# Reshaping a nanobody's interface with formamidopyrimidine-DNA glycosylase

The target was formamidopyrimidine-DNA glycosylase from Gammaproteobacteria.

Target sequence: MPELPEVETSRRGIEPHLVGATILHAVVRNGRLRWPVSEEIYRLSDQPVLSVQRRAKYLLLELPEGWIIIHLGMSGSLRILPEELPPEKHDHVDLVMSNGKVLRYTDPRRFGAWLWTKELEGHMC

Starting nanobody, numbered sequentially along the chain: QLQLVESGGGLVQAGGSMRLSCAASRNIRNYLVGWHRQAPGKQRELVAKIFLGVTNYADSVKGRFTISRDNTKNTVYLQMNSLKVEDTAVYYCAAGEGLDLFEYWGQGTQVTVSS

Modelled complex:
């Protein structure tokens, strides 16, 4: 299971590629994760990424309309890849970015989560 | 060492309403919190969970039960409406940092729904 240091490494690795770029849309290939992928994720359109934060083992993508909350579960990982790289069997969610890259979520066991909230509980808004 | 204390259980007639409370000994804003229940002779089952404002419910209670959180009081609630005899169980509050991994448990509160 990804531990706090590994989650922070993921945050630092993806942040430079996401902040300042825009999520054009998401591709959800399998929404049946530990928690069902939130419906708002399926409908993402043209959302700039304002920040990439972490709380405990959760990665938090700040958008103008709300927050994407990602948990990697036991076997989940995130990669920044060229958009044209075809997905493989366990690549369940992509965020297609304006910079020609995708944020790709891979999870063979599907124990992670992709959630949405308009307002993050316990943050200053 | 998070401590959880449930309250609000008791006897209620079918069709009635009841609200359970789960008081936490410290701030739980970053925890997954859930309500589970166990009827006699049955396995404990997850009823509802909440994390950072995102909620999820078992199919058997969807539309009838509502989980909510008040972080200023370190308290999570389960509002139960349209209660059925099959909702009779001991209800437990649980919390943890993992998805469906609940490390801390309350002692439970009995809910009895009479026909």
């Amino acid at each position: 299971m990804p531990e706090l240091p590994e989650v922070e490494t993921s945050r630092r690795g993806i942040e430079p590629h996401l902040v300042g770029a825009t999520i054009l849309h998401a591709v959800v290939r399998n929404g049946r994760l530990r928690w069902p992928v939130s419906e708002e994720i399926y409908r993402l359109s043209d959302q700039p990424v304002l920040s990439v934060q972490r709380r405990a083992k959760y990665l938090l993508l700040e958008l103008p309309e709300g927050w994407i909350i990602i948990h990697l579960g036991m076997s989940g990982s995130l990669r920044i890849l060229p958009e044209e790289l075809p997905p493989e069997k366990h690549d369940h969610v992509d965020l297609v970015m304006s910079n020609g890259k995708v944020l790709r979520y891979t999870d063979p066991r599907r124990f992670g989560a992709w959630l949405w909230t308009k307002e993050l509980e316990g943050h200053m808004c | 060492q998070l401590q959880l204390v449930e309250s609000g259980g008791g006897l209620v007639q079918a069709g009635g309403s009841m609200r359970l409370s789960c008081a936490a000994s410290r701030n739980i804003r970053n925890y997954l919190v859930g309500w589970h229940r166990q009827a006699p002779g049955k396995q404990r089952e997850l009823v509802a969970k909440i994390f950072l404002g995102v909620t999820n419910y078992a199919d058997s209670v969807k539309g009838r039960f509502t989980i909510s959180r008040d972080n200023t009081k370190n308290t999570v609630y389960l509002q139960m409406n349209s209660l059925k005899v099959e909702d009779t169980a001991v209800y437990y509050c649980a919390a943890g940092e993992g998805l469906d991994l609940f490390e801390y448990w309350g002692q439970g509160t009995q809910v009895t729904v009479s026909s």

All structures and effects on binding described here were computed, and none has been tested experimentally.

## CDR2 and CDR3 around target W35 and Y58

F51→L, within the binder's CDR2, strongly favored predicted binding, and this design became the current lead. The phenylalanine had rested against target Y58, whereas leucine reached both Y58 and W35. Neighboring contacts formed too: binder N30 met target R55, binder L52 met target Y58, and framework R69 settled against target E121. The smaller, branched side chain probably fitted these target aromatics better than a rigid ring did.

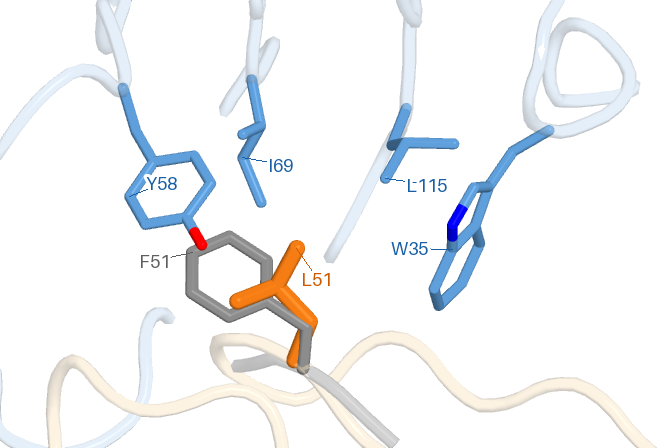
F51→L beside target W35 and Y58, with the old side chain gray, the new one orange and target residues blue. Each close-up shows one of several predicted models, with close polar atoms joined by dashes; the text follows the consensus of the predictions, so the two can differ.

Incorporating I50→N, G53→H and L99→D sharply reduced predicted affinity, leaving no reliable bound pose. In the current lead, binder I50 grazed target E121, the backbone of binder G53 hydrogen-bonded to it, and CDR3's L99 nestled among target R34, W35, H71, G112 and A113. Burying a carboxylate in place of that leucine could have been costly, although the other swaps may have contributed.

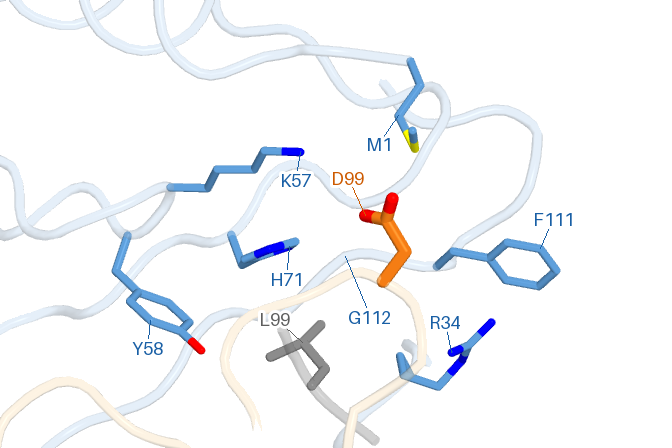
L99→D near target R34, H71 and G112, with the variant laid onto the earlier design's pose.

The design with L51→Q, G98→Y and L99→I was set against the current lead, and its predicted binding was far inferior. No convincing complex emerged. Glutamine put a polar group where leucine had met target W35 and Y58, tyrosine added bulk where glycine's backbone had bonded to target Y58, and isoleucine changed the branching at binder position 99. Any of these could have disturbed the fit.

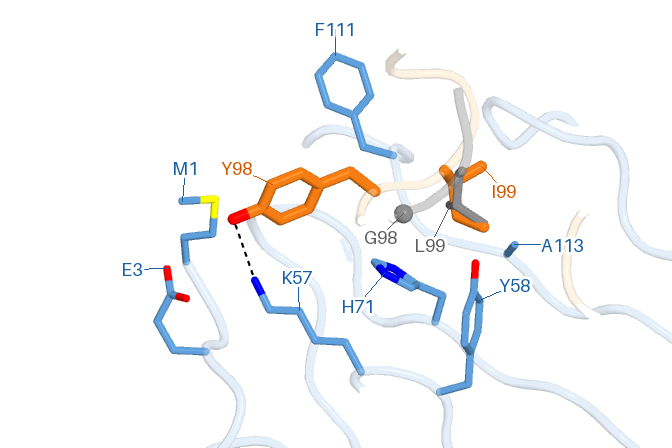
L99→I and G98→Y among target K57, Y58, H71 and A113.

Against the current lead, L51→G likely lost heavily on binding, as the prediction no longer settled on a pose. This lone swap removed the side chain that touched target W35 and Y58. Leucine's advantage over phenylalanine therefore seemed to involve more than making room: the position apparently needed some nonpolar bulk.

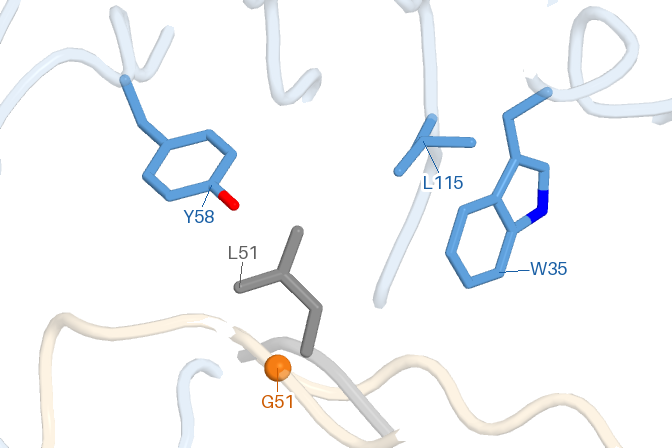
L51→G next to target W35, Y58 and L115.

Together, L51→F, G53→D and N56→Y within CDR2 disfavored predicted binding. Binder F51 added target I69 to its contacts, binder D53 exchanged a backbone hydrogen bond with target E121 for a bond to T117, and binder Y56 extended from target W35 to P36. However, binder L52 came away from target Y58 and I69. The restored ring may have displaced its neighbor, a reminder to look beyond the swapped residue.

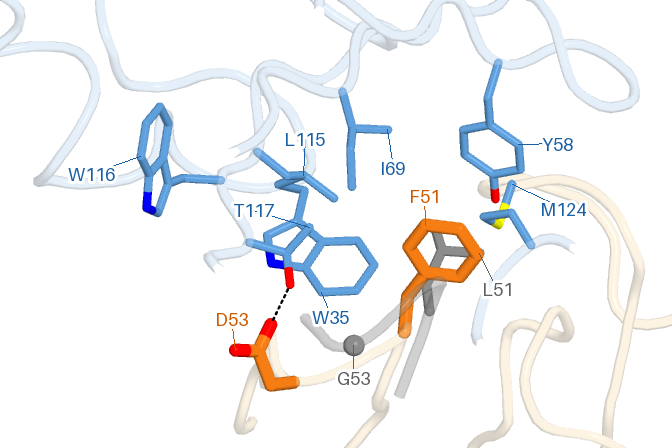
L51→F and G53→D with target W35, Y58, I69 and T117.

Incorporating L52→Y, N56→Y, G98→D and L101→E greatly boosted predicted affinity, and all four swaps passed into the current lead. Binder Y52 kept leucine's contacts with target Y58, I69 and L120 and added R55, while binder Y56 covered target P36 as well as W35. Binder D98 replaced a backbone bond to target Y58 with a salt bridge to K57 and a hydrogen bond to H71. Position 101 made no lasting contact before or after.

Target E121 also changed partners, leaving binder G53 and R69 for a salt bridge with R29. Broader aromatic surfaces and a well-placed negative charge plausibly helped, but no swap could be credited alone.

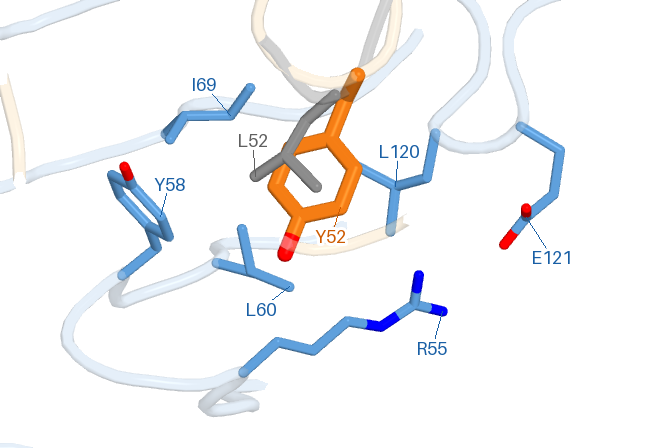
L52→Y among target R55, Y58, I69 and L120.

Compared with this new lead, the design carrying N30→Y, L51→F, Y52→L and E101→R was far inferior in predicted binding. It could not be placed reliably on the target. It undid both CDR2 changes facing target Y58, enlarged the residue beside target R55 and reversed a CDR3 charge. The reverted CDR2 pair was a reasonable suspect, though the starting nanobody had adopted a pose with that same pair.

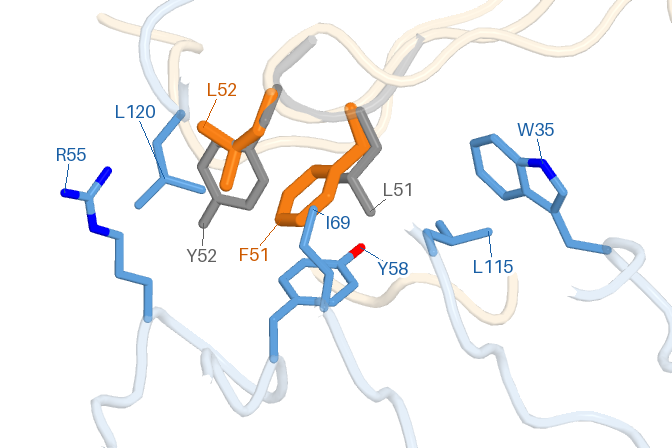
L51→F and Y52→L near target W35, R55 and Y58, with the variant laid onto the earlier design's pose.

The combination of L51→F, Y52→F, V54→I and Y56→G was predicted to lose to the current lead by a wide margin. Binder positions 51, 54 and 56 all gave up target W35, with F51 lying against target Y58, I69 and L115. Binder F52 kept target I69 and L120 but lost R55 and Y58. Uncovering the tryptophan's broad ring probably cost more than new CDR3 contacts with target Y58 could repay.

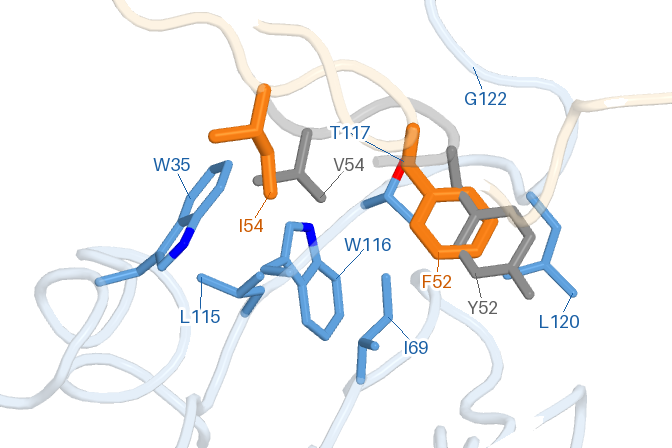
Y52→F and V54→I with target W35, I69, L115 and L120.

Y52→G, G53→R and V54→I, all within CDR2, strongly disfavored predicted binding. Glycine surrendered the tyrosine's contacts with target R55, Y58, I69 and L120, and the pose shifted. Binder R53 formed a salt bridge with target E121, but binder R29 lost its own. Binder I54 retained target W35 and L115 and added T117, so the missing ring seemed the likeliest cause.

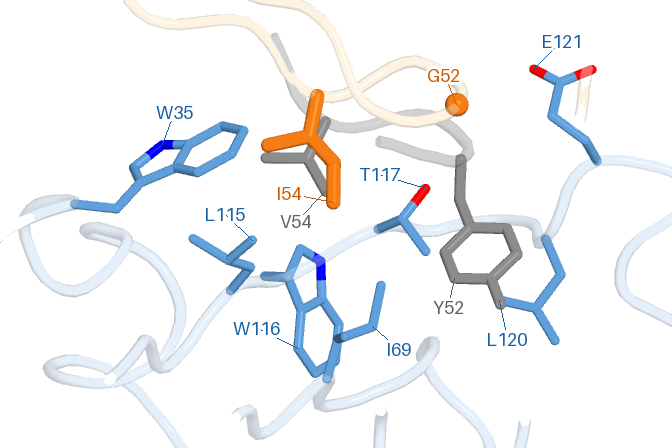
V54→I and Y52→G near target W35, I69, L115 and E121.

## CDR1 and its neighbors along target R55 and W35

Incorporating N30→Y alone reduced predicted affinity. Tyrosine leaned against target R55 just as asparagine had, and binder L99 gained contact with target R34. These contacts did not explain the decline.

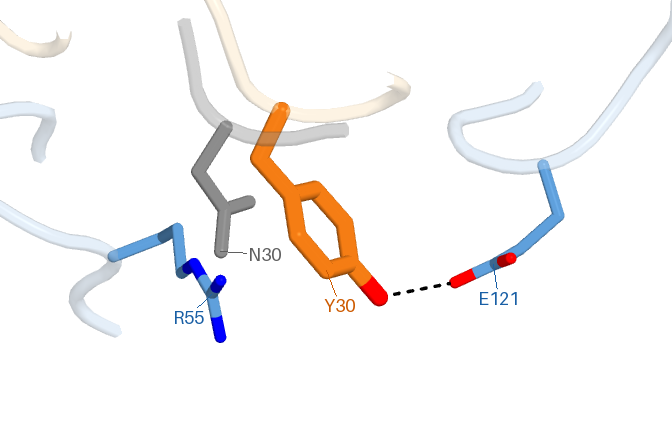
N30→Y beside target R55 and E121.

When the K49→I design was set against the current lead, its modeled binding was far inferior. Both side chains touched target W35. Elsewhere, binder Y56 gained a hydrogen bond to the backbone of target P36, and binder L99 lost target G112. Lysine can offer an aromatic ring a positive charge as well as a flexible hydrocarbon chain, which may be why isoleucine was a poor substitute.

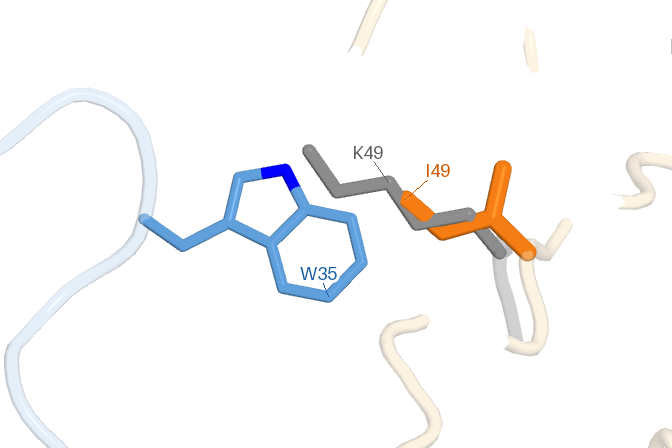
K49→I beside target W35.

Against the current lead, L51→F, Y52→F and E101→G were expected to lose badly on binding. Binder F52 kept the tyrosine's partners, and position 101 still had no stable contact. Binder F51, however, again left target W35 for I69 and L115 while staying on Y58. In CDR3, L99 and D100 loosened against target G112 and R34, respectively. This suggested once more that phenylalanine fitted position 51 poorly, without clearing the other swaps.

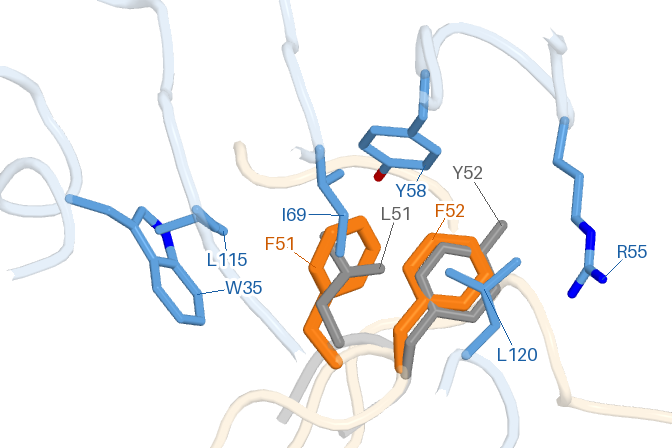
Y52→F and L51→F among target W35, Y58, I69 and L115.

Y31→P within CDR1 had a roughly neutral influence on predicted binding and was not kept. Tyrosine had made no lasting contact, and proline only brushed target R55 and Y58. The pose shifted: binder L51 reached target L115, and binder R29 and Y52 gained backbone hydrogen bonds to target R55 and T117, respectively. These gains apparently balanced the loss of R29's salt bridge to target E121 and of binder L32's contact with target W35.

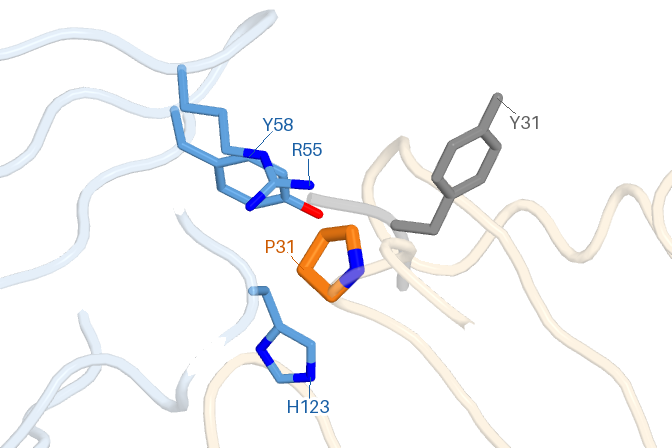
Y31→P near target R55, Y58 and H123.

Introducing L32→W greatly reduced predicted affinity. Leucine had touched target W35, whereas tryptophan hydrogen-bonded to target Y58. Binder L51 and V54 also lost target W35, and binder Y56 lost target P36. The large ring seemed to pry CDR2 from this patch, and new framework contacts with target H123 did not compensate.

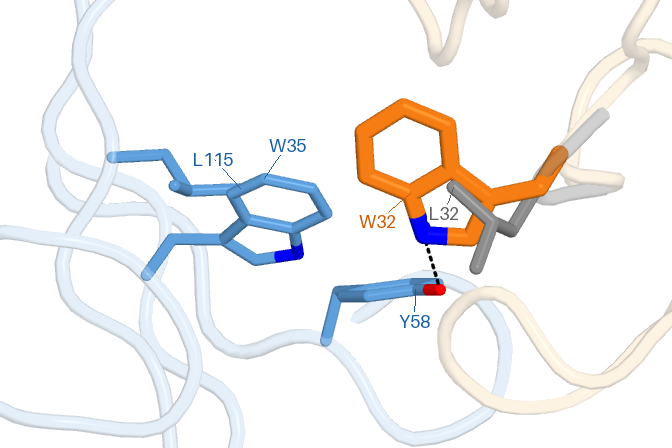
L32→W with target W35, Y58 and L115.

The design combining L32→K, Y52→E, Y56→M and E101→R was far inferior to the current lead in predicted binding. It yielded no dependable pose. Charges now stood where binder L32 had met target W35 and where binder Y52 had covered target I69 and L120, while methionine replaced the ring over target P36. Charged groups give up water reluctantly, so these nonpolar surfaces probably suited them poorly.

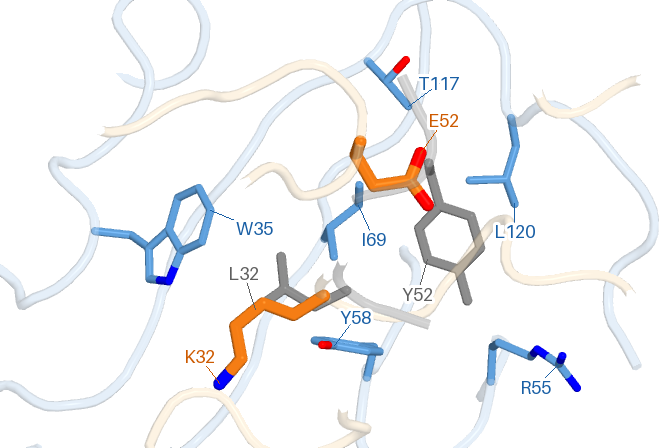
Y52→E and L32→K near target W35, Y58, I69 and L120.

## The loops facing target Y58 and H123

Y31→P, G53→D and E103→D together likely tied with the current lead on modeled binding, so the lead stayed unchanged. Proline again skimmed target R55 and Y58, with much the same exchange of neighboring contacts as before. Binder D53 hydrogen-bonded to target T117 and H123, where glycine had made only glancing contact, and binder E97 gained a salt bridge to target R55. Position 103 remained unengaged. The added polar bonds may only have repaid the cost of displacing water.

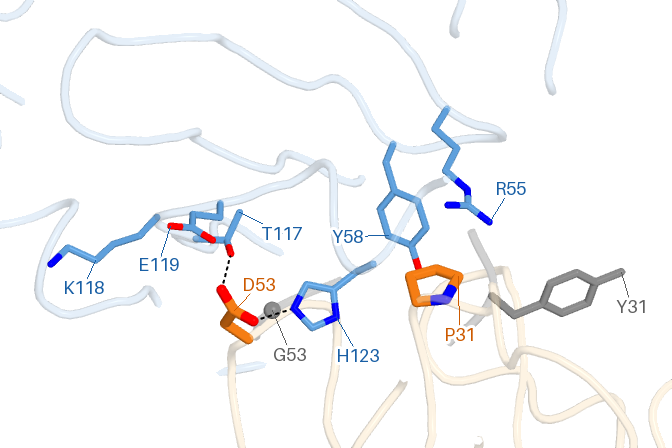
G53→D and Y31→P with target R55, Y58, T117 and H123.

I28→R, N30→Y and Y31→P within CDR1 favored predicted binding, and all three entered the current lead. Their own contacts were faint. Previously unengaged, position 28 now grazed target C125 and position 31 grazed target Y58 and H123, while position 30 left target R55 to brush H123. Elsewhere, binder L51, Y52 and E97 gained target L115, H123 and A56, respectively. Binder L32 and L99 lost target W35, and binder R29 lost its salt bridge.

Alone, N30→Y had been unfavorable and Y31→P neutral. The gain could have come from I28→R or from the combination reseating the loops, but I28→R was never tried by itself.

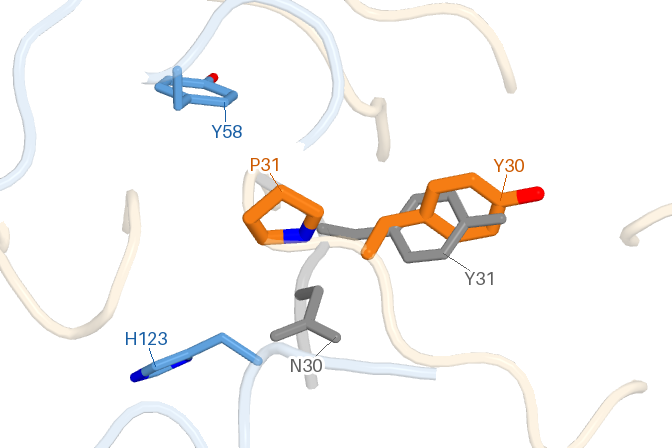
N30→Y and Y31→P near target Y58 and H123, with the old binder laid onto the new pose.

Incorporating Y52→H, E97→F and L99→D steeply reduced predicted affinity, and no credible pose remained. Histidine offered a smaller, more polar ring to target Y58, I69, L120 and H123. Phenylalanine replaced a glutamate that had touched target A56 and made a backbone bond to Y58. Aspartate again replaced the leucine lodged by target H71 and A113, a recurring suspect that was never isolated.

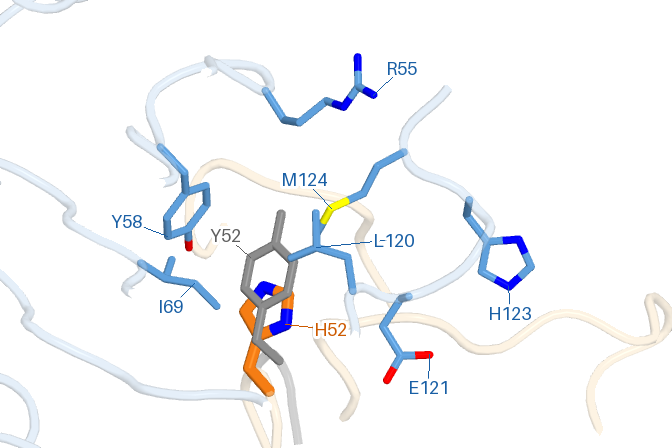
Y52→H among target Y58, I69, L120 and H123.

## The interface as a whole

The best design carried I28→R, N30→Y, Y31→P, F51→L, L52→Y, N56→Y, G98→D and L101→E. It was predicted to bind far better than the starting nanobody, with a confidently modeled interface.

Final sequence: QLQLVESGGGLVQAGGSMRLSCAASRNRRYPLVGWHRQAPGKQRELVAKILYGVTYYADSVKGRFTISRDNTKNTVYLQMNSLKVEDTAVYYCAAGEDLDEFEYWGQGTQVTVSS

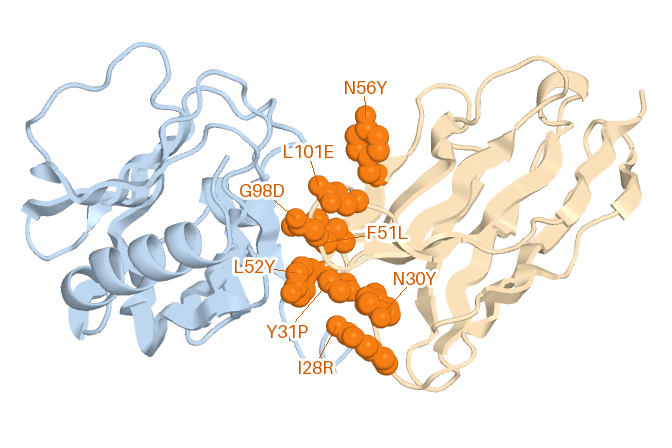
The final complex, with the target pale blue, the binder pale orange and side chains that differ from the start as orange spheres.

The predictions favored a binder whose CDR2 covered target W35 and Y58 and the nearby nonpolar residues. Single swaps supported a medium-sized hydrophobic side chain, leucine, at binder position 51, and lysine over isoleucine at 49. Combined swaps supported tyrosine at 52 against target Y58, I69 and L120, and tyrosine at 56 over target W35 and P36, with binder V54 between them.

In CDR3, the favored designs placed the nonpolar L99 by target H71, G112 and A113, flanked by the acidic D98 and D100, which paired with target K57 and R34. CDR1 touched the target lightly and was best judged as a whole loop.

The predictions disfavored glycine or phenylalanine at binder position 51 and tryptophan at 32. With less certainty about the cause, they also disfavored designs that removed the ring at 52 or put a charge at 99. Extra hydrogen bonds or salt bridges did not rescue designs in which CDR2 had lost its close fit.